Reading a Binding Site Through Single Mutations: A Minibinder Against a Zinc-Finger Domain Protein

The most distinctive feature of this site is a tyrosine on a helix of the target, a putative zinc-finger domain-containing protein from Bacteria. Its aromatic ring offers a broad surface to pack against, and a second tyrosine lies one helical turn away. The structures and binding effects below are all calculated estimates, and only experiments could confirm them.

Target sequence: MNCREIAEFLNDYVAGTLPDAIHSEFEEHLALCPDCQAYLDGYRKTIALLGELSRAAAADAPPAPEDLIQAILAARQRH

Starting design, a 66-residue minibinder: MSPEELRELRRALARYLREARRKSPRAFLLAMASFARPLDAAGLSPRDRGLQTRAFHDITTEIEAQ

Computed backbone of the complex, before any changes:
Amino acid sequence: MNCREIAEFLNDYVAGTLPDAIHSEFEEHLALCPDCQAYLDGYRKTIALLGELSRAAAADAPPAPEDLIQAILAARQRH
Amino acid sequence: MSPEELRELRRALARYLREARRKSPRAFLLAMASFARPLDAAGLSPRDRGLQTRAFHDITTEIEAQ
């Protein structure tokens, strides 16, 4: 497993839904790669931040810009 | 999500967050909160949500390193 594959499986690893063989390969790579360890740590903090921001749903948060909304919707609708 | 769609998302998100960062720390926080709302509301597949969350992480990390 290489650093690009770490990013591919990152969501499933954090969610605990990786098949056992892939989970073991993921953790073996993490043990040997400080850059991937740091990336995972930062990604977990980002997930927590987005969760807090979503729940807080501050009334004074501005609407997302239109082109960002369209990019998200386009990705959703093409499936 | 197609590679082109991901590239467009990253470009739009980077422009939005960098502009907010230039304005103020509060504007940057509000821009991040605004991004969180579309992710939560859009009903994206787990894979597409992951791609968008990774884009957000990469871009905010790059901005904060400046």

The tyrosines are target Y43 and Y39. In the modelled complex, helix 3 of the binder covers them with T53, R54, H57 and D58. Helix 1 runs along target D67, L68 and A71, while helix 2 lies near target L53, S54 and the proline-containing loop around P62. Each question below changes the template, meaning the best design so far. The starting design is the first template.

1. Binder M1 sits in the loop before helix 1 and packs against target A75. What does the mutation M1S do? Prediction: the mutant is less likely to bind, so the template stays. The model finds no dependable placement for S1. Serine is smaller and more polar than methionine, which probably weakens a greasy contact with alanine.

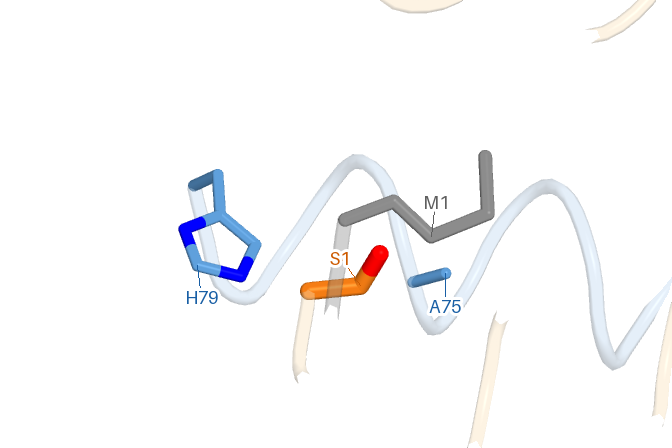
Close-up of M1S near target A75 and H79, with the old side chain gray, the new one orange and the target's residues blue. The close-ups each come from a single predicted structure, whose polar contacts are dashed; the text counts only contacts that most of the models share.

2. F56, on helix 3, packs against target T46 and L50. What follows from F56D? Prediction: binding is diminished, and the template is kept. D56 has no reliable modelled pose. A likely reason is that a small, charged side chain cannot replace an aromatic ring beside leucine.

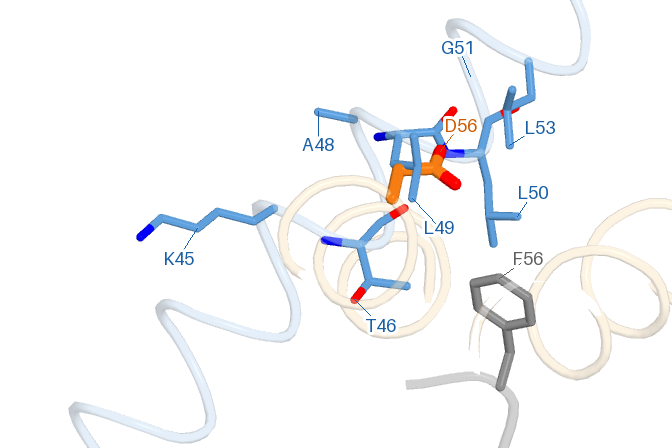
Close-up of F56D, the mutant laid onto the earlier design's pose, with target residues including T46, L49 and L50.

3. Y16, on helix 1, lies against target P65. Does the interface tolerate Y16A? Prediction: the mutation is harmful, and the template is unchanged. The position of A16 against the target is uncertain. Alanine lacks the ring, so the proline probably loses most of its cover.

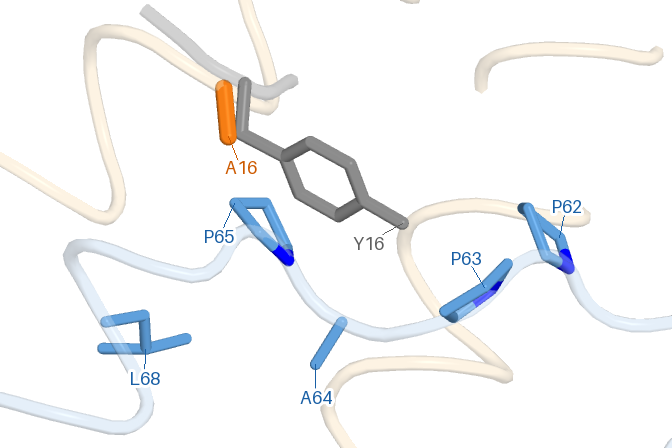
Close-up of Y16A, with target P62, P63, A64, P65 and L68.

4. K23, on helix 1, has no steady contact with the target. Does K23R, which keeps the positive charge, matter? Prediction: the mutant is less likely to bind, by the model, and K23 stays. R23 is not placed with confidence either, and the contacts do not explain the loss.

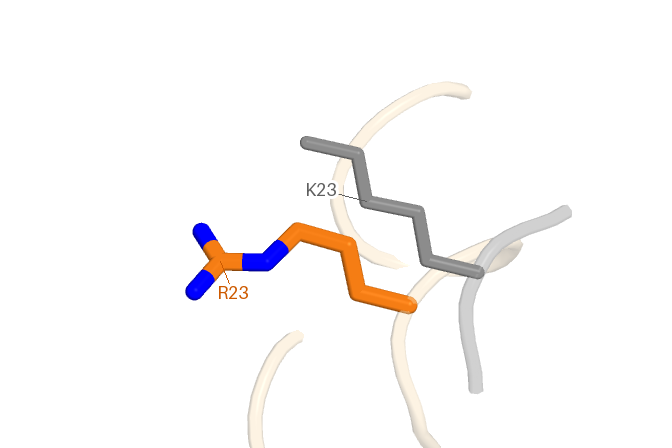
Close-up of K23R, with no target residue close enough to be drawn.

5. F35, on helix 2, packs against target L68. What does F35N do? Prediction: binding is diminished, and the template carries on. No trustworthy pose emerges for N35. Asparagine is smaller and polar, a poor match for leucine, which may account for the result.

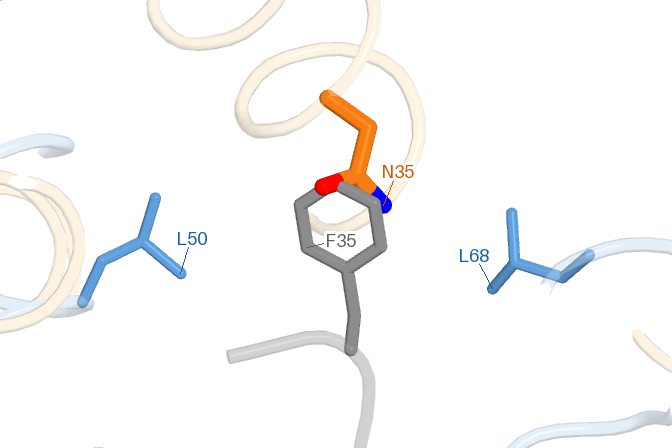
Close-up of F35N, the mutant laid onto the earlier design's pose, with target L50 and L68.

6. L13, on helix 1, also packs against target L68. Would a larger hydrophobic side chain, L13F, serve as well? Prediction: no, the mutation is harmful, and L13 is retained. The modelled contacts of F13 are unsettled. Both residues are hydrophobic, so the greater bulk of the ring is the likelier problem.

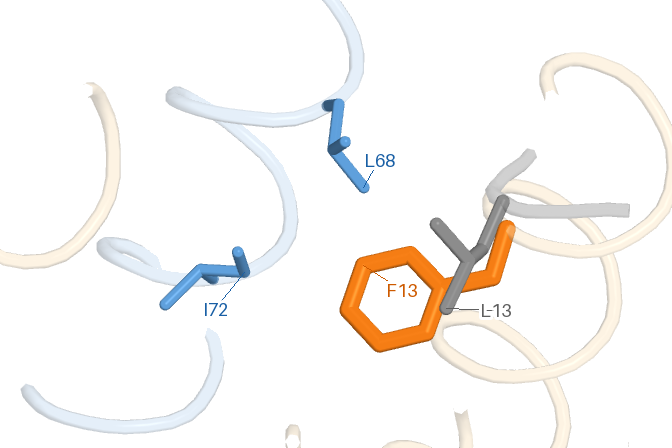
Close-up of L13F, with target L68 and I72.

7. R49, on helix 3, makes no steady contact with the target. What is the effect of R49H? Prediction: the mutant is less likely to bind, and the template is kept. H49 has no well-defined place at the interface, and nothing in the contacts accounts for the drop.

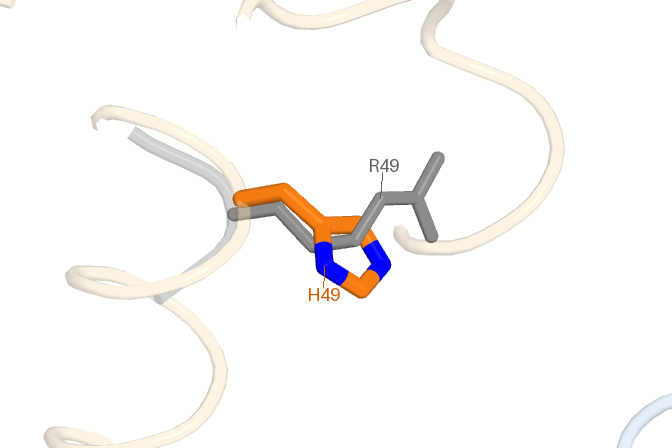
Close-up of R49H, with no target residue close enough to be drawn.

8. L30, on helix 2, packs against target D60 and P62. What happens when this leucine becomes arginine, L30R? Prediction: binding is boosted strongly, and the mutant becomes the new template. R30 still packs on target P62. Elsewhere, F35 gains contacts with target L50 and I72, and S34 with A64, while R37 loses its hydrogen bond to the backbone of A58. A polar side chain probably suits this spot beside an aspartate better than leucine does.

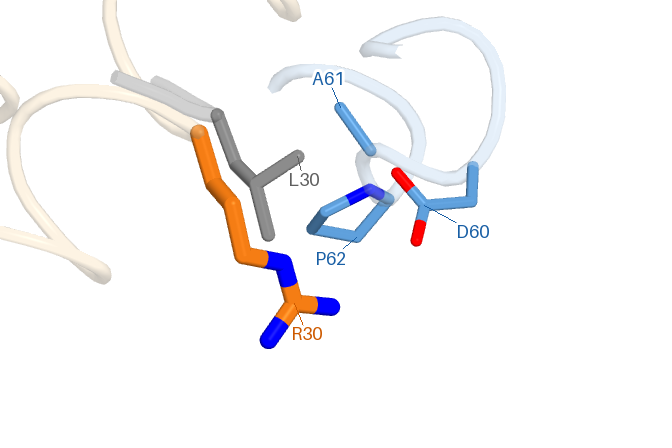
Close-up of L30R, with target D60, A61 and P62.

9. In the L30R template, D40 on helix 2 hydrogen-bonds to target S54 and packs against it. Can a shorter polar residue, D40S, stand in? Prediction: the mutant is much less likely to bind, and the template stays. The model cannot place S40 reliably. Serine is shorter and uncharged, so it may not keep the link to S54.

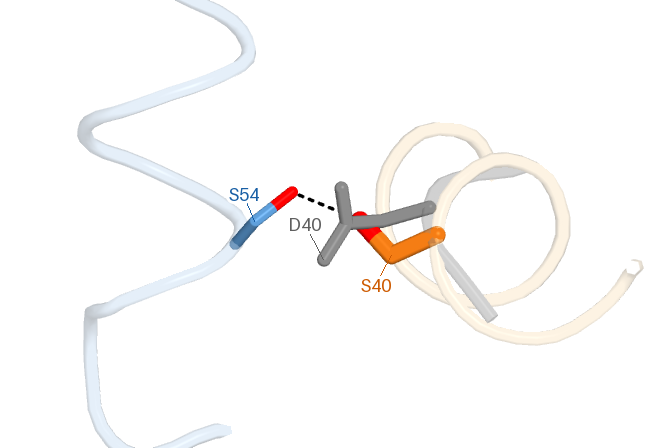
Close-up of D40S, with target S54.

10. F35 now packs against target L50, L68 and I72. What does F35Q do, given that glutamine is longer than the asparagine tried earlier? Prediction: it is strongly harmful, and F35 remains. Q35 has no secure modelled position. As with asparagine, a polar side chain is probably a poor partner for three hydrophobic ones.

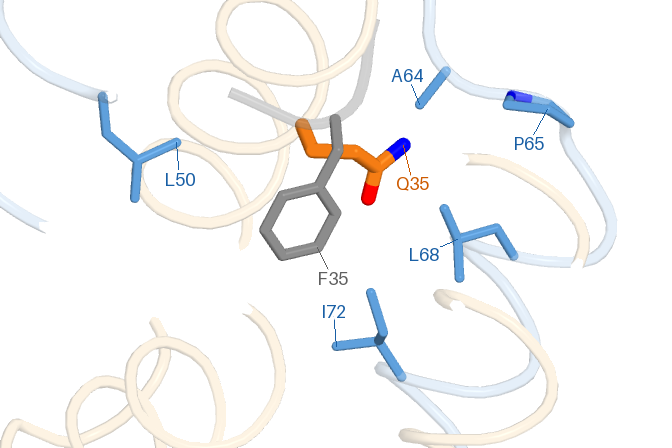
Close-up of F35Q, with target L50, A64, P65, L68 and I72.

11. P38, on helix 2, packs against target I72. What does the smaller P38A do? Prediction: the mutation is helpful, and the template now carries L30R/P38A. A38 has only slight contact with target I69 and I72. R37 regains its hydrogen bond to the backbone of A58, but F35 loses L68 and D40 no longer packs on S54. The contacts alone do not explain the gain; alanine's better fit within a helix may contribute.

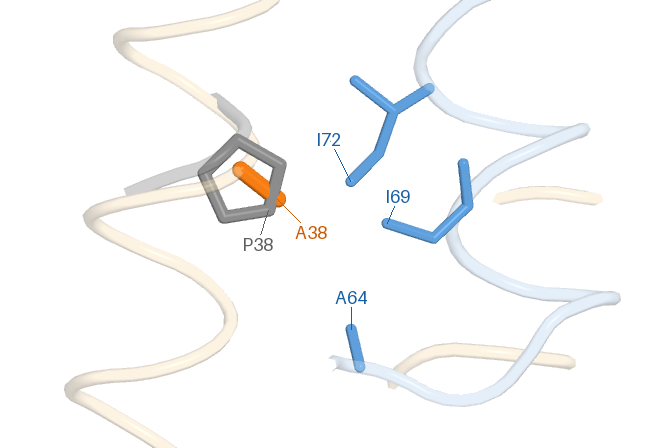
Close-up of P38A, with target A64, I69 and I72.

12. R30 now hydrogen-bonds to the backbone of target D60 and packs on P62. Does the position need arginine, or will R30N do? Prediction: the mutation is harmless, with binding about the same, and the template keeps R30. N30 still packs on P62. Y16 gains target A64, while R26 loses its salt bridge with D60. A polar side chain without charge seems sufficient here.

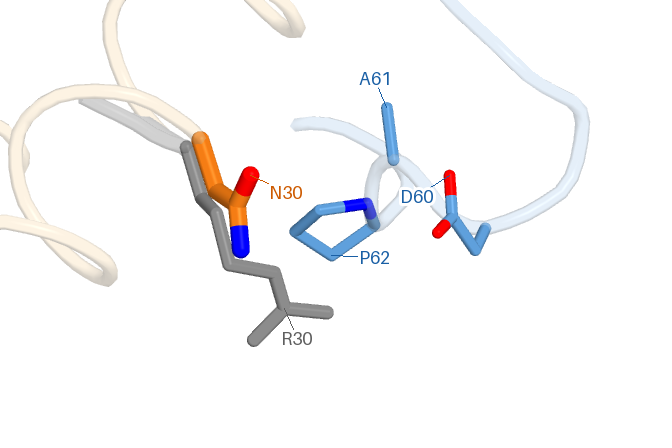
Close-up of R30N, with target D60, A61 and P62.

13. Y16 now packs against target P65 and L68. What if it becomes acidic, Y16E? Prediction: the mutant is far less likely to bind, and Y16 stays. E16 has no steady contact. E5 loses target A74, L9 loses I72 and A12 loses D67, while R37 gains only A57. Glutamate offers no ring and brings a charge, probably a poor exchange beside proline and leucine.

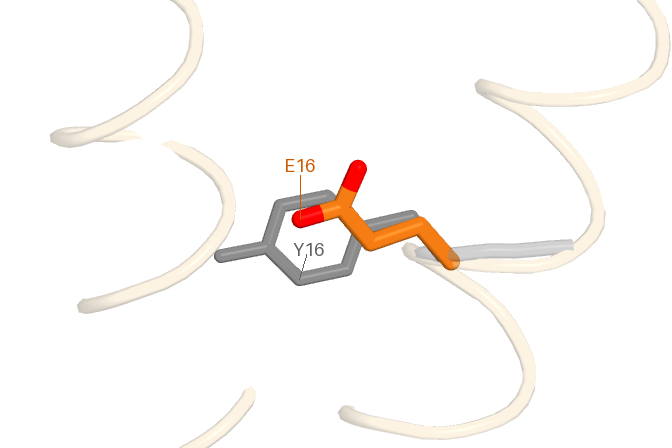
Close-up of Y16E, the old binder laid onto the new pose, with no target residue close enough to be drawn.

14. R54, on helix 3, hydrogen-bonds to the backbone of target A7 and packs on A7, L10 and Y43. What does the neutral R54Q do? Prediction: binding is boosted, and the template becomes L30R/P38A/R54Q. Q54 keeps the hydrogen bond to A7 and the packing on L10 and Y43, and adds a hydrogen bond to Y39. The backbone of R47 also bonds to target N11, and T53 reaches I47. Glutamine's polar group probably serves this spot without needing a charge.

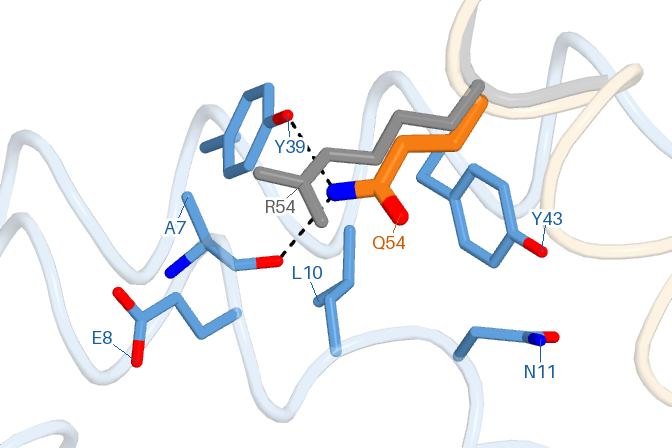
Close-up of R54Q, with target A7, E8, L10, N11, Y39 and Y43.

15. Q52, on helix 3, hydrogen-bonds to the backbone of target I72 and packs on its side chain. Would a purely hydrophobic residue, Q52V, do better? Prediction: no, the mutant is less likely to bind, and the template holds. V52 makes no steady contact, and D48 loses target A75. Valine's side chain cannot form the hydrogen bond, a likely cause.

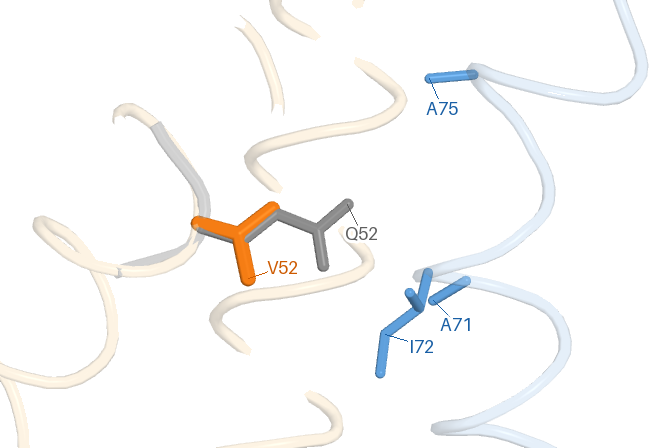
Close-up of Q52V, with target A71, I72 and A75.

16. L13 still packs against target L68. How does L13Y, a ring with a hydroxyl group, fare? Prediction: it is strongly harmful, and L13 remains. Y13 touches both L68 and I72, and L29 gains L53, yet E5 loses A74, L9 loses I72 and A12 loses D67. As with phenylalanine, the bulk probably disturbs the fit, so extra contact at one position is no guarantee of better binding.

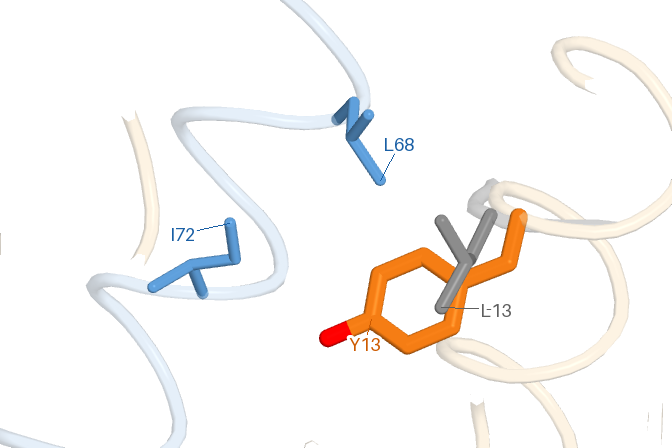
Close-up of L13Y, with target L68 and I72.

The best design overall is therefore the template carrying L30R/P38A/R54Q, predicted to be far more likely to bind than the starting design.

Final design: MSPEELRELRRALARYLREARRKSPRAFLRAMASFARALDAAGLSPRDRGLQTQAFHDITTEIEAQ

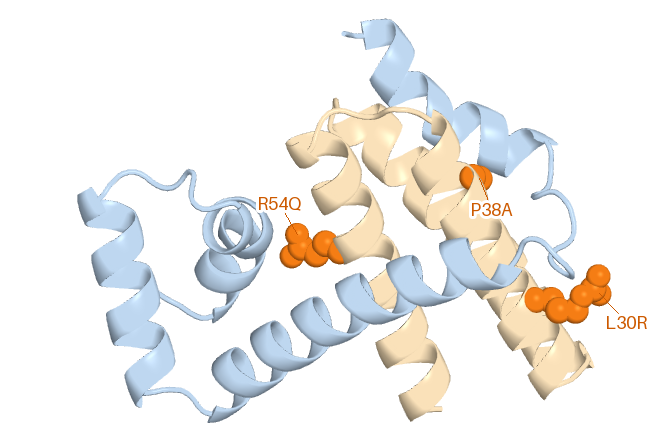
The whole final complex, target pale blue and binder pale orange, with the side chains that differ from the start as orange spheres.

What does this target want from a binder? Along target L50, P65, L68 and I72, the predictions favor hydrophobic side chains of the right shape: tyrosine at 16, leucine at 13 and phenylalanine at 35. Alanine and glutamate both fail at 16, larger aromatics at 13, and polar amides at 35. Phenylalanine at 56, against T46 and L50, is favored over aspartate, and methionine at 1 over serine.

Polar side chains are favored where the target offers polar partners. Position 30, near D60 and P62, prefers arginine or asparagine to leucine, so a positive charge is not clearly required. Aspartate at 40 suits S54 better than serine does, and glutamine at 52 suits the backbone of I72 better than valine. At 54, near A7, Y39 and Y43, glutamine is favored over arginine. H57 also packs on both tyrosines in the final model, but no mutation tests it.

Some preferences remain poorly explained: alanine over proline at 38, and the original K23 and R49, which touch nothing steadily. What the predictions advise against is putting polar or charged groups on the hydrophobic patch, adding bulk at 13, and assuming that a residue without contacts is free to change.